Nanobody variants against a Gordonia DUF2470 domain-containing protein

The target was a DUF2470 domain-containing protein from Gordonia.

Target sequence: MPGHDDARPFPEDVVAGVLAHMNGDHADDSLVICKALGERPDAIAAVMTGFDDRVAIFDVTVPEGAVEMRFEWDRPVNDRTDVRKAVVAMFRDAQARLGINPA

Starting nanobody sequence: DVQLVESGGGLVQAGGSLRLSCAASGFTFSKKNMYWGRQAPGKGREWVSGITYIGDDTAYASSVKGRFTISRDNAKNTLYLQMNNLKPEDTALYYCAKRIGDYSSGEYYWGQGTQVTVSS

Predicted structure:
Amino acid sequence: MPGHDDARPFPEDVVAGVLAHMNGDHADDSLVICKALGERPDAIAAVMTGFDDRVAIFDVTVPEGAVEMRFEWDRPVNDRTDVRKAVVAMFRDAQARLGINPA
Amino acid sequence: DVQLVESGGGLVQAGGSLRLSCAASGFTFSKKNMYWGRQAPGKGREWVSGITYIGDDTAYASSVKGRFTISRDNAKNTLYLQMNNLKPEDTALYYCAKRIGDYSSGEYYWGQGTQVTVSS
Repeated sequence: MPGHDDARPFPEDVVAGVLAHMNGDHADDSLVICKALGERPDAIAAVMTGFDDRVAIFDVTVPEGAVEMRFEWDRPVNDRTDVRKAVVAMFRDAQARLGINPA
Repeated sequence: DVQLVESGGGLVQAGGSLRLSCAASGFTFSKKNMYWGRQAPGKGREWVSGITYIGDDTAYASSVKGRFTISRDNAKNTLYLQMNNLKPEDTALYYCAKRIGDYSSGEYYWGQGTQVTVSS
């Protein structure tokens, strides 16, 4: 269900705010996402490094080094609220794939 | 083996309401985020709404926000779309969907659809 032909960037301050929030408070969620959706259960750490209206981008530490992972959003994203909801959905899908029960 | 079977469509006057259902089988429904999409005549398929597998977060296209409500009953393997204050521009074939494949491809499995026709 991709909504667009071309990726569109977000304003730099929006990107910086989302990255700071994810990497400051939700780094464990990013690791869950990358382990599940990237099929790397051996991943050690994940940092969200960017996003646009099509993908979320992560730098992932695995035993052999660093790899970049990109995951398509499951809906059109146009603003910061859309990105937040799309990340929540991505995390829930990852959580379900790993068999982690939500609190 | 995966089946998504939509029902509840029909002809309704503008301002009216309909409730769509999607019966799911062939996969663990309670572990999958679910979606509604629609396709109007002569247009591409558009995303309408999504809900997380536990039902704790929902999202809507701006054109339907405030009028449509997505919900799920995991015990009955059923997805719902309550559509209120329907407008002629809501006329479309409505599909439920689940995501398949890896997240790099964005692929979905779609049901057969149920027709909603809103007359003025």

All structures and binding outcomes here were predicted by computation, and none was measured.

The first mutant carried Y108M in CDR3. In the starting design, binder Tyr108 lay against target Met1 and hydrogen-bonded to the backbone of Asp74 in a target loop. The swap was computed to be strongly unfavorable, and no reliable binding pose emerged. Methionine is hydrophobic but has no hydroxyl, so the lost hydrogen bond was a likely cause.

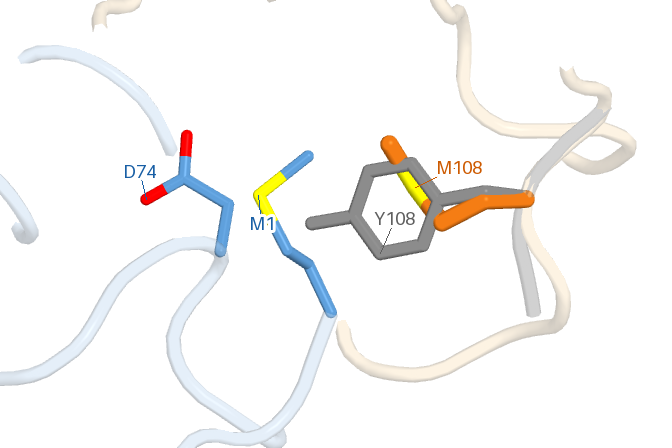
Y108M overlaid on the earlier design's pose, with the old side chain in gray, the new one in orange and target Met1 and Asp74 in blue. The close-ups each come from a single predicted structure, whose polar contacts are dashed; some don't hold up in repeat predictions, and the text doesn't count them.

Y108K replaced the same tyrosine, next to target Met1 and Asp74, with lysine. This too was computed to be far less favorable than the start. The complex could not be modelled with confidence, suggesting that a flexible cation was no substitute for the ring and hydroxyl, even beside an acidic loop.

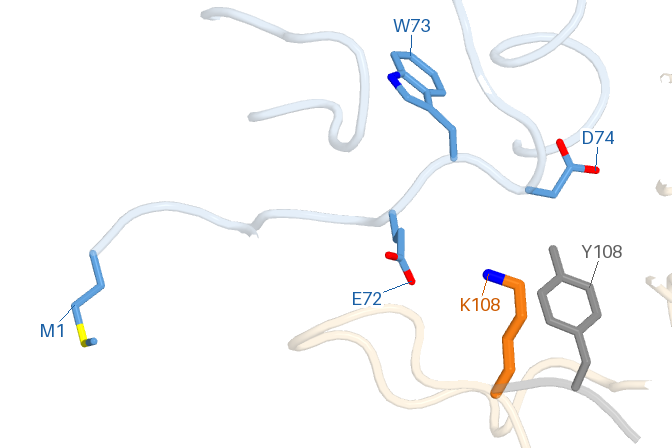
Y108K with target Met1, Glu72, Trp73 and Asp74.

Y108A cut the side chain that reached target Met1 and Asp74 down to a methyl group. The computed effect was heavily unfavorable, with the binder's placement left uncertain. Alanine presumably supplied neither the packing nor the hydrogen bond.

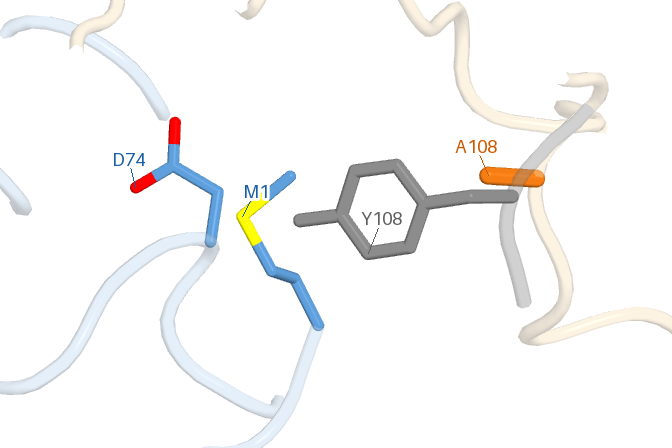
Y108A on the earlier design's pose, with target Met1 and Asp74.

R99N changed CDR3 Arg99, which hydrogen-bonded to the backbone of target Glu72 and rested against Asp74. The mutant was computed to be strongly unfavorable and gave no dependable pose. Asparagine can donate hydrogen bonds, but it was probably too short here, and it brought no positive charge to this acidic stretch.

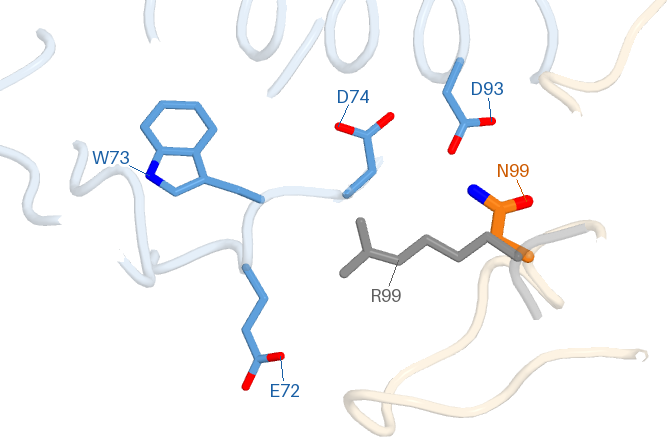
R99N on the earlier design's pose, with target Glu72, Trp73, Asp74 and Asp93.

Y108W put a larger aromatic in place of the tyrosine that touched target Met1 and Asp74. Against the start, it was computed to be highly unfavorable. No trustworthy pose was found. Aromatic character alone was apparently insufficient, perhaps because the indole is bulkier and holds its hydrogen-bond donor in a different place.

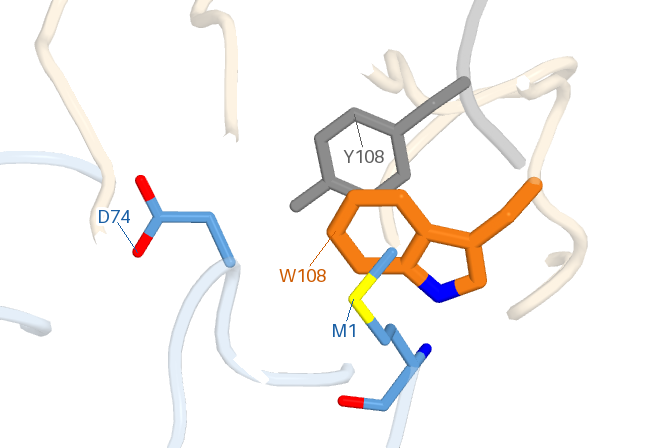
Y108W with target Met1 and Asp74.

S104F enlarged CDR3 Ser104, which only grazed Glu72 on a target strand. A large unfavorable effect was computed, and the binding mode became uncertain. The serine's slight contact did not explain this, though the loop may have had no room for a phenyl ring.

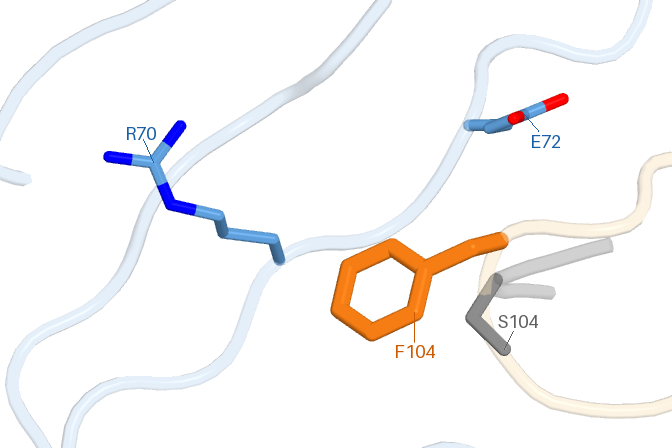
S104F on the earlier design's pose, with target Arg70 and Glu72.

R99I placed a branched hydrocarbon where binder Arg99 met the target's Glu72 backbone and Asp74. It was computed to be strongly unfavorable, so the start remained the working design. There was no reliable pose to inspect, but isoleucine, like asparagine, lacks the reach and charge that probably suited arginine to this site.

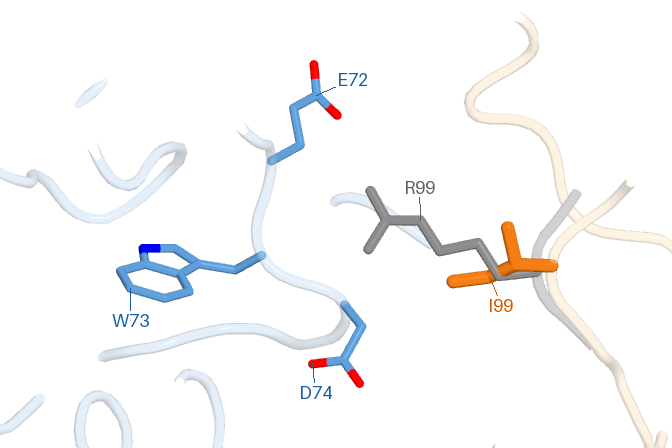
R99I on the earlier design's pose, with target Glu72, Trp73 and Asp74.

Y103G removed the side chain of CDR3 Tyr103. That residue packed against target Leu37, Phe71, Met90 and Asp93, hydrogen-bonded to Asp93, and paired backbone to backbone with Glu72. The swap was computed to be favorable, and this mutant became the working design. Gly103 only brushed target Phe71 and Glu72, and binder Tyr53 lost its contact with target Pro102. These losses did not account for the gain. Possibly glycine relieved strain or let CDR3 settle differently.

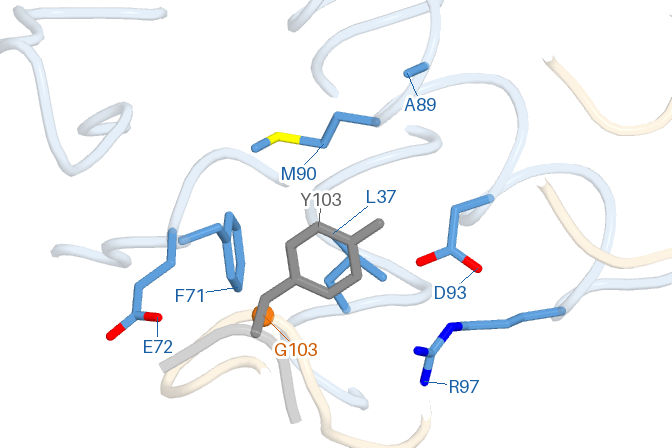
Y103G with target Leu37, Phe71, Glu72, Ala89, Met90, Asp93 and Arg97.

With Y103G in place, S105M lengthened CDR3 Ser105, which made only glancing contact with target Glu72. The swap was computed to be about neutral and was not kept. Met105 touched Glu72 just as lightly, while binder Lys31 gained packing against target Ala96. The added hydrophobic length seemed to find little to hold.

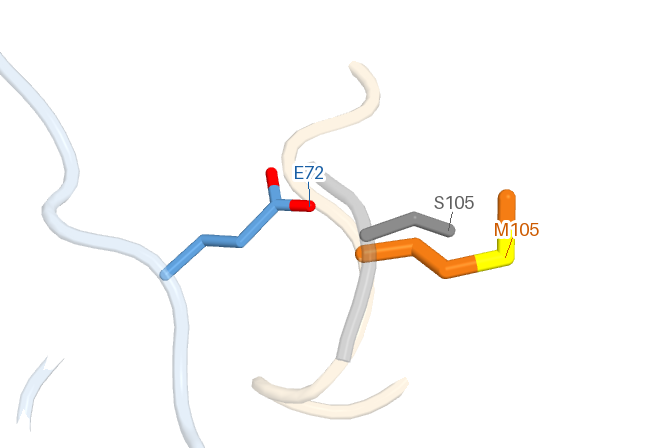
S105M with target Glu72.

S105R put arginine at the same lightly engaged position beside target Glu72. Its computed effect was favorable, and the working design became Y103G/S105R. Arg105 still only skimmed Glu72, with no salt bridge. Since uncharged methionine had made no real difference, longer-range attraction to the target's acidic residues was a plausible reason.

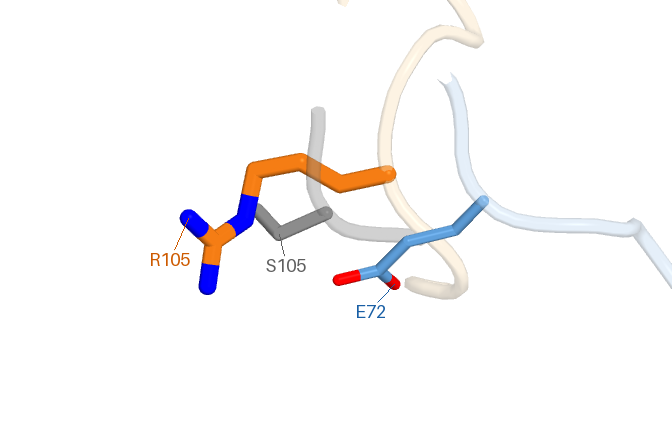
S105R with target Glu72.

D56G removed the CDR2 carboxylate that formed a salt bridge with Arg92 on a target helix. Relative to the working design, the mutant was computed to be very unfavorable and could not be placed confidently. Loss of the charge pair was the simplest explanation, although glycine may also have loosened the loop.

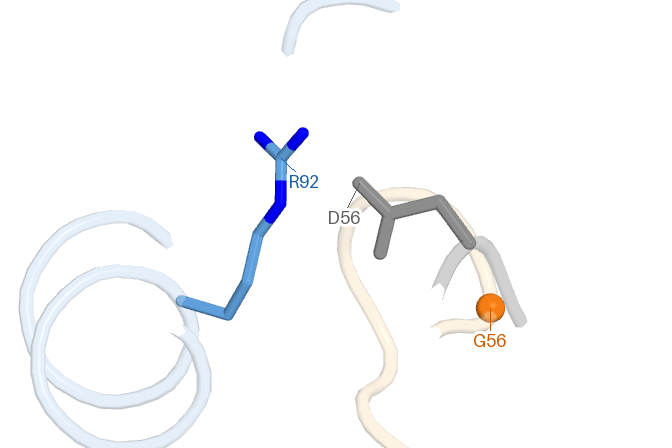
D56G on the earlier design's pose, with target Arg92.

R99I was then tried on the Y103G/S105R background, where binder Arg99 still bonded to the target's Glu72 backbone and lay against Asp74. Again it was computed to be strongly unfavorable, without a credible pose. The arginine at binder position 105 apparently could not stand in for Arg99.

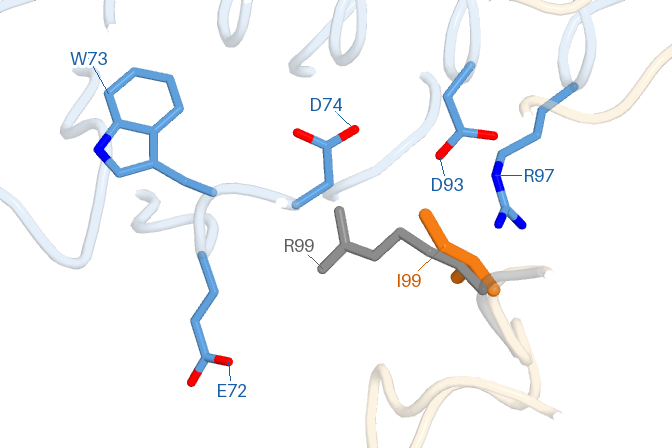
R99I on the earlier design's pose, with target Glu72, Trp73, Asp74, Asp93 and Arg97.

D57Q altered CDR2 Asp57, which formed a salt bridge with target Lys85 and packed against Val88 on the helix. The computed outcome was sharply unfavorable, and no well-defined complex resulted. Glutamine is neutral and longer, and the missing negative charge opposite Lys85 was the likely cost.

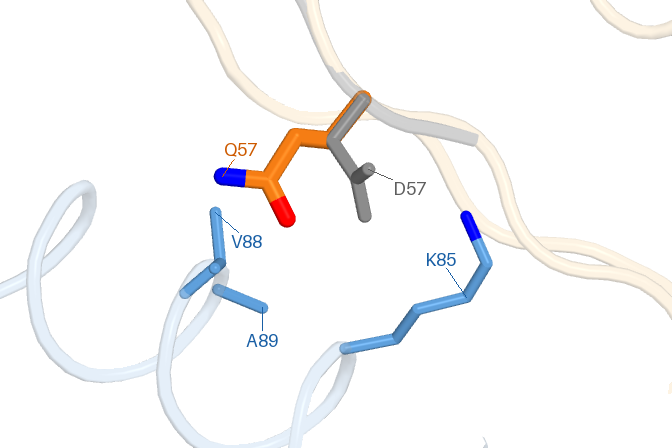
D57Q on the earlier design's pose, with target Lys85, Val88 and Ala89.

I54D introduced an acid at CDR2 Ile54, which leaned against target Arg92. It was computed to be far less favorable than the working design, even though Asp54 formed a salt bridge with Arg92. That arginine already had binder Asp56 as a partner, so another carboxylate may have added too little to repay the lost hydrophobic packing and the cost of shedding water.

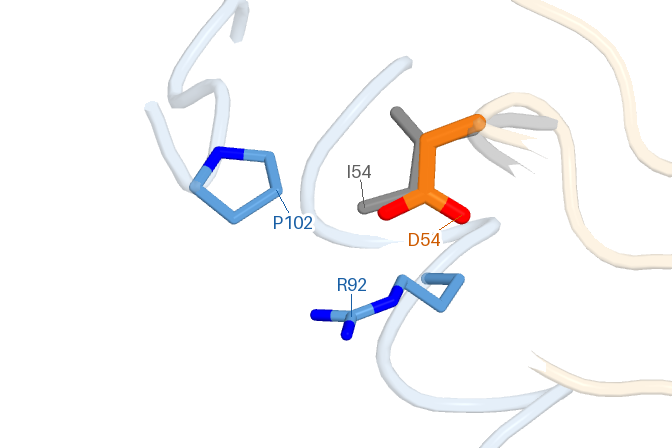
I54D with target Arg92 and Pro102.

N33K replaced CDR1 Asn33, whose side chain hydrogen-bonded to the backbone of Ala89 in the target helix. This swap was computed to be strongly unfavorable and left the pose unresolved. A long, charged lysine probably fitted poorly where a compact amide had approached the helix.

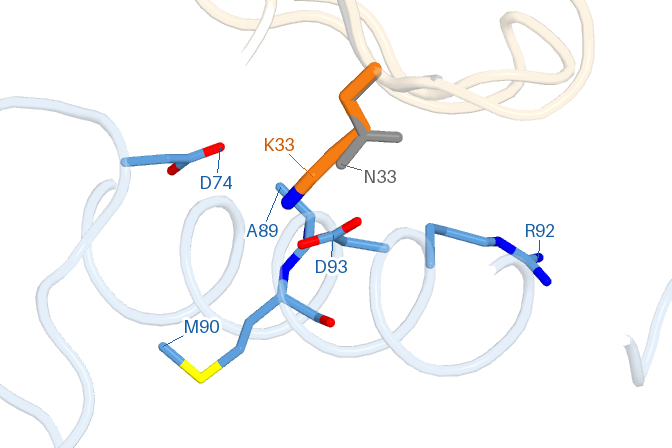
N33K on the earlier design's pose, with target Asp74, Ala89, Met90, Arg92 and Asp93.

G106F added a ring to CDR3 Gly106, whose backbone hydrogen-bonded to target Glu72. The mutant was computed to be favorable, making Y103G/S105R/G106F the working design. Phe106 kept the backbone bond and packed against target Trp73 and Asp74. Binder Arg99 left Glu72 and Asp74 for a salt bridge with target Asp93, near the like-charged target Arg97, and binder Ser104 lost its packing against target Phe71. The new aromatic contact probably helped, though the rearrangement may have contributed too.

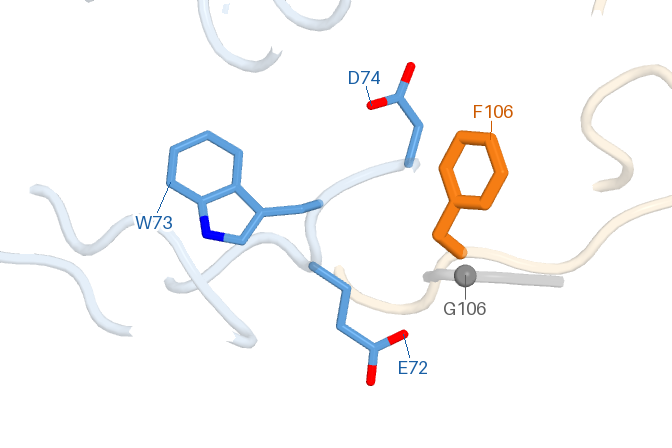
G106F with target Glu72, Trp73 and Asp74.

D102R reversed the charge of CDR3 Asp102, which formed a salt bridge with target Arg97 while sitting near the like-charged target Glu39. The computed effect was essentially neutral, and Asp102 stayed. Arg102 packed against target Leu37 and Glu39 and paired with Glu39, but now lay close to the positive Arg97. Either charge met both attraction and repulsion, which may explain the tie.

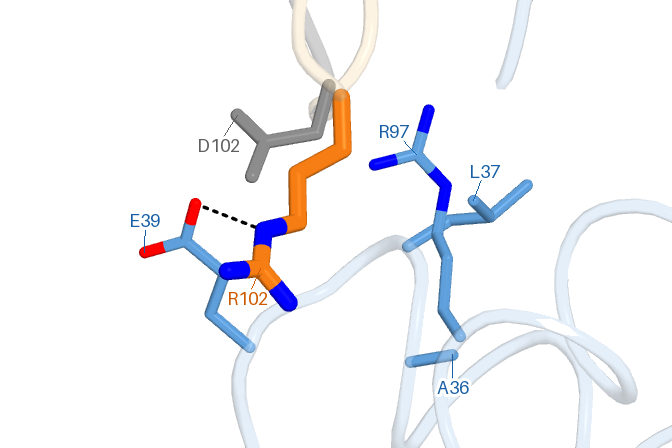
D102R with target Ala36, Leu37, Glu39 and Arg97.

D57N exchanged binder Asp57, still paired with target Lys85 and resting on Val88, for its amide. The swap was computed to be strongly unfavorable and yielded no convincing pose. Asparagine nearly preserves the shape of aspartate, so this result, together with D57Q, pointed to charge as the important property.

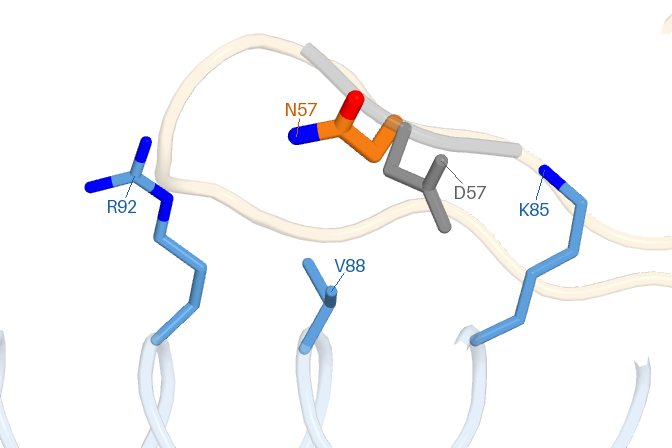
D57N on the earlier design's pose, with target Lys85, Val88 and Arg92.

The best design overall was Y103G/S105R/G106F, computed to be far more favorable than the start, with a confidently predicted interface.

Final nanobody sequence: DVQLVESGGGLVQAGGSLRLSCAASGFTFSKKNMYWGRQAPGKGREWVSGITYIGDDTAYASSVKGRFTISRDNAKNTLYLQMNNLKPEDTALYYCAKRIGDGSRFEYYWGQGTQVTVSS

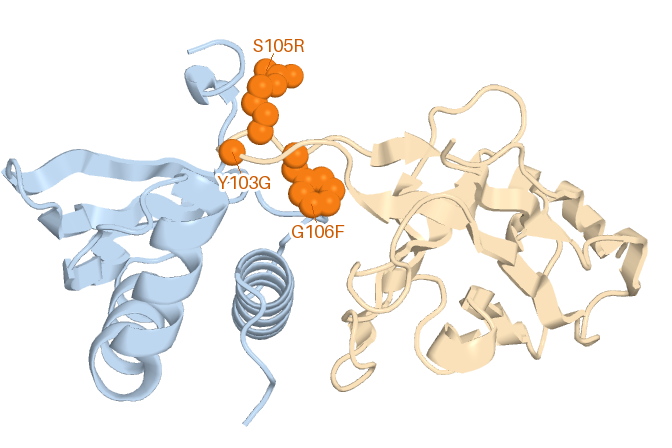
The whole final complex, with the target in pale blue, the binder in pale orange and the side chains that differ from the start as orange spheres.

Along the target helix, the predictions favored acidic binder residues opposite the basic ones: Asp56 against Arg92 and Asp57 against Lys85. They also favored hydrophobic Ile54 against target Arg92 and compact Asn33 at the target's Ala89 backbone. Binder Tyr53 against target Arg92, Gln95 and Ala96, Tyr35 against target Asp74, and framework Trp47 against target Arg75 and Pro76 also belonged to the modelled interface, but were never varied.

Along the target strand and loop from Glu72 to Asp74, the predictions favored a CDR3 with glycine at 103, arginine at 105, phenylalanine at 106 and tyrosine at 108. In the final model, binder Ser104 and Phe106 hydrogen-bonded through their backbones to target Glu72, and Arg105 packed against it. Arginine was preferred at binder position 99, although its replacements were tested only before it shifted to target Asp93. Binder position 102 accepted either charge.

The predictions argued against removing the CDR2 acids, trading Ile54 for another acid, putting lysine at 33 or phenylalanine at 104, and every replacement tried for Arg99 or Tyr108. Contacts alone were an unreliable guide to predicted binding: a new salt bridge at binder position 54 came with a large loss, while removing the well-packed Tyr103 brought a gain.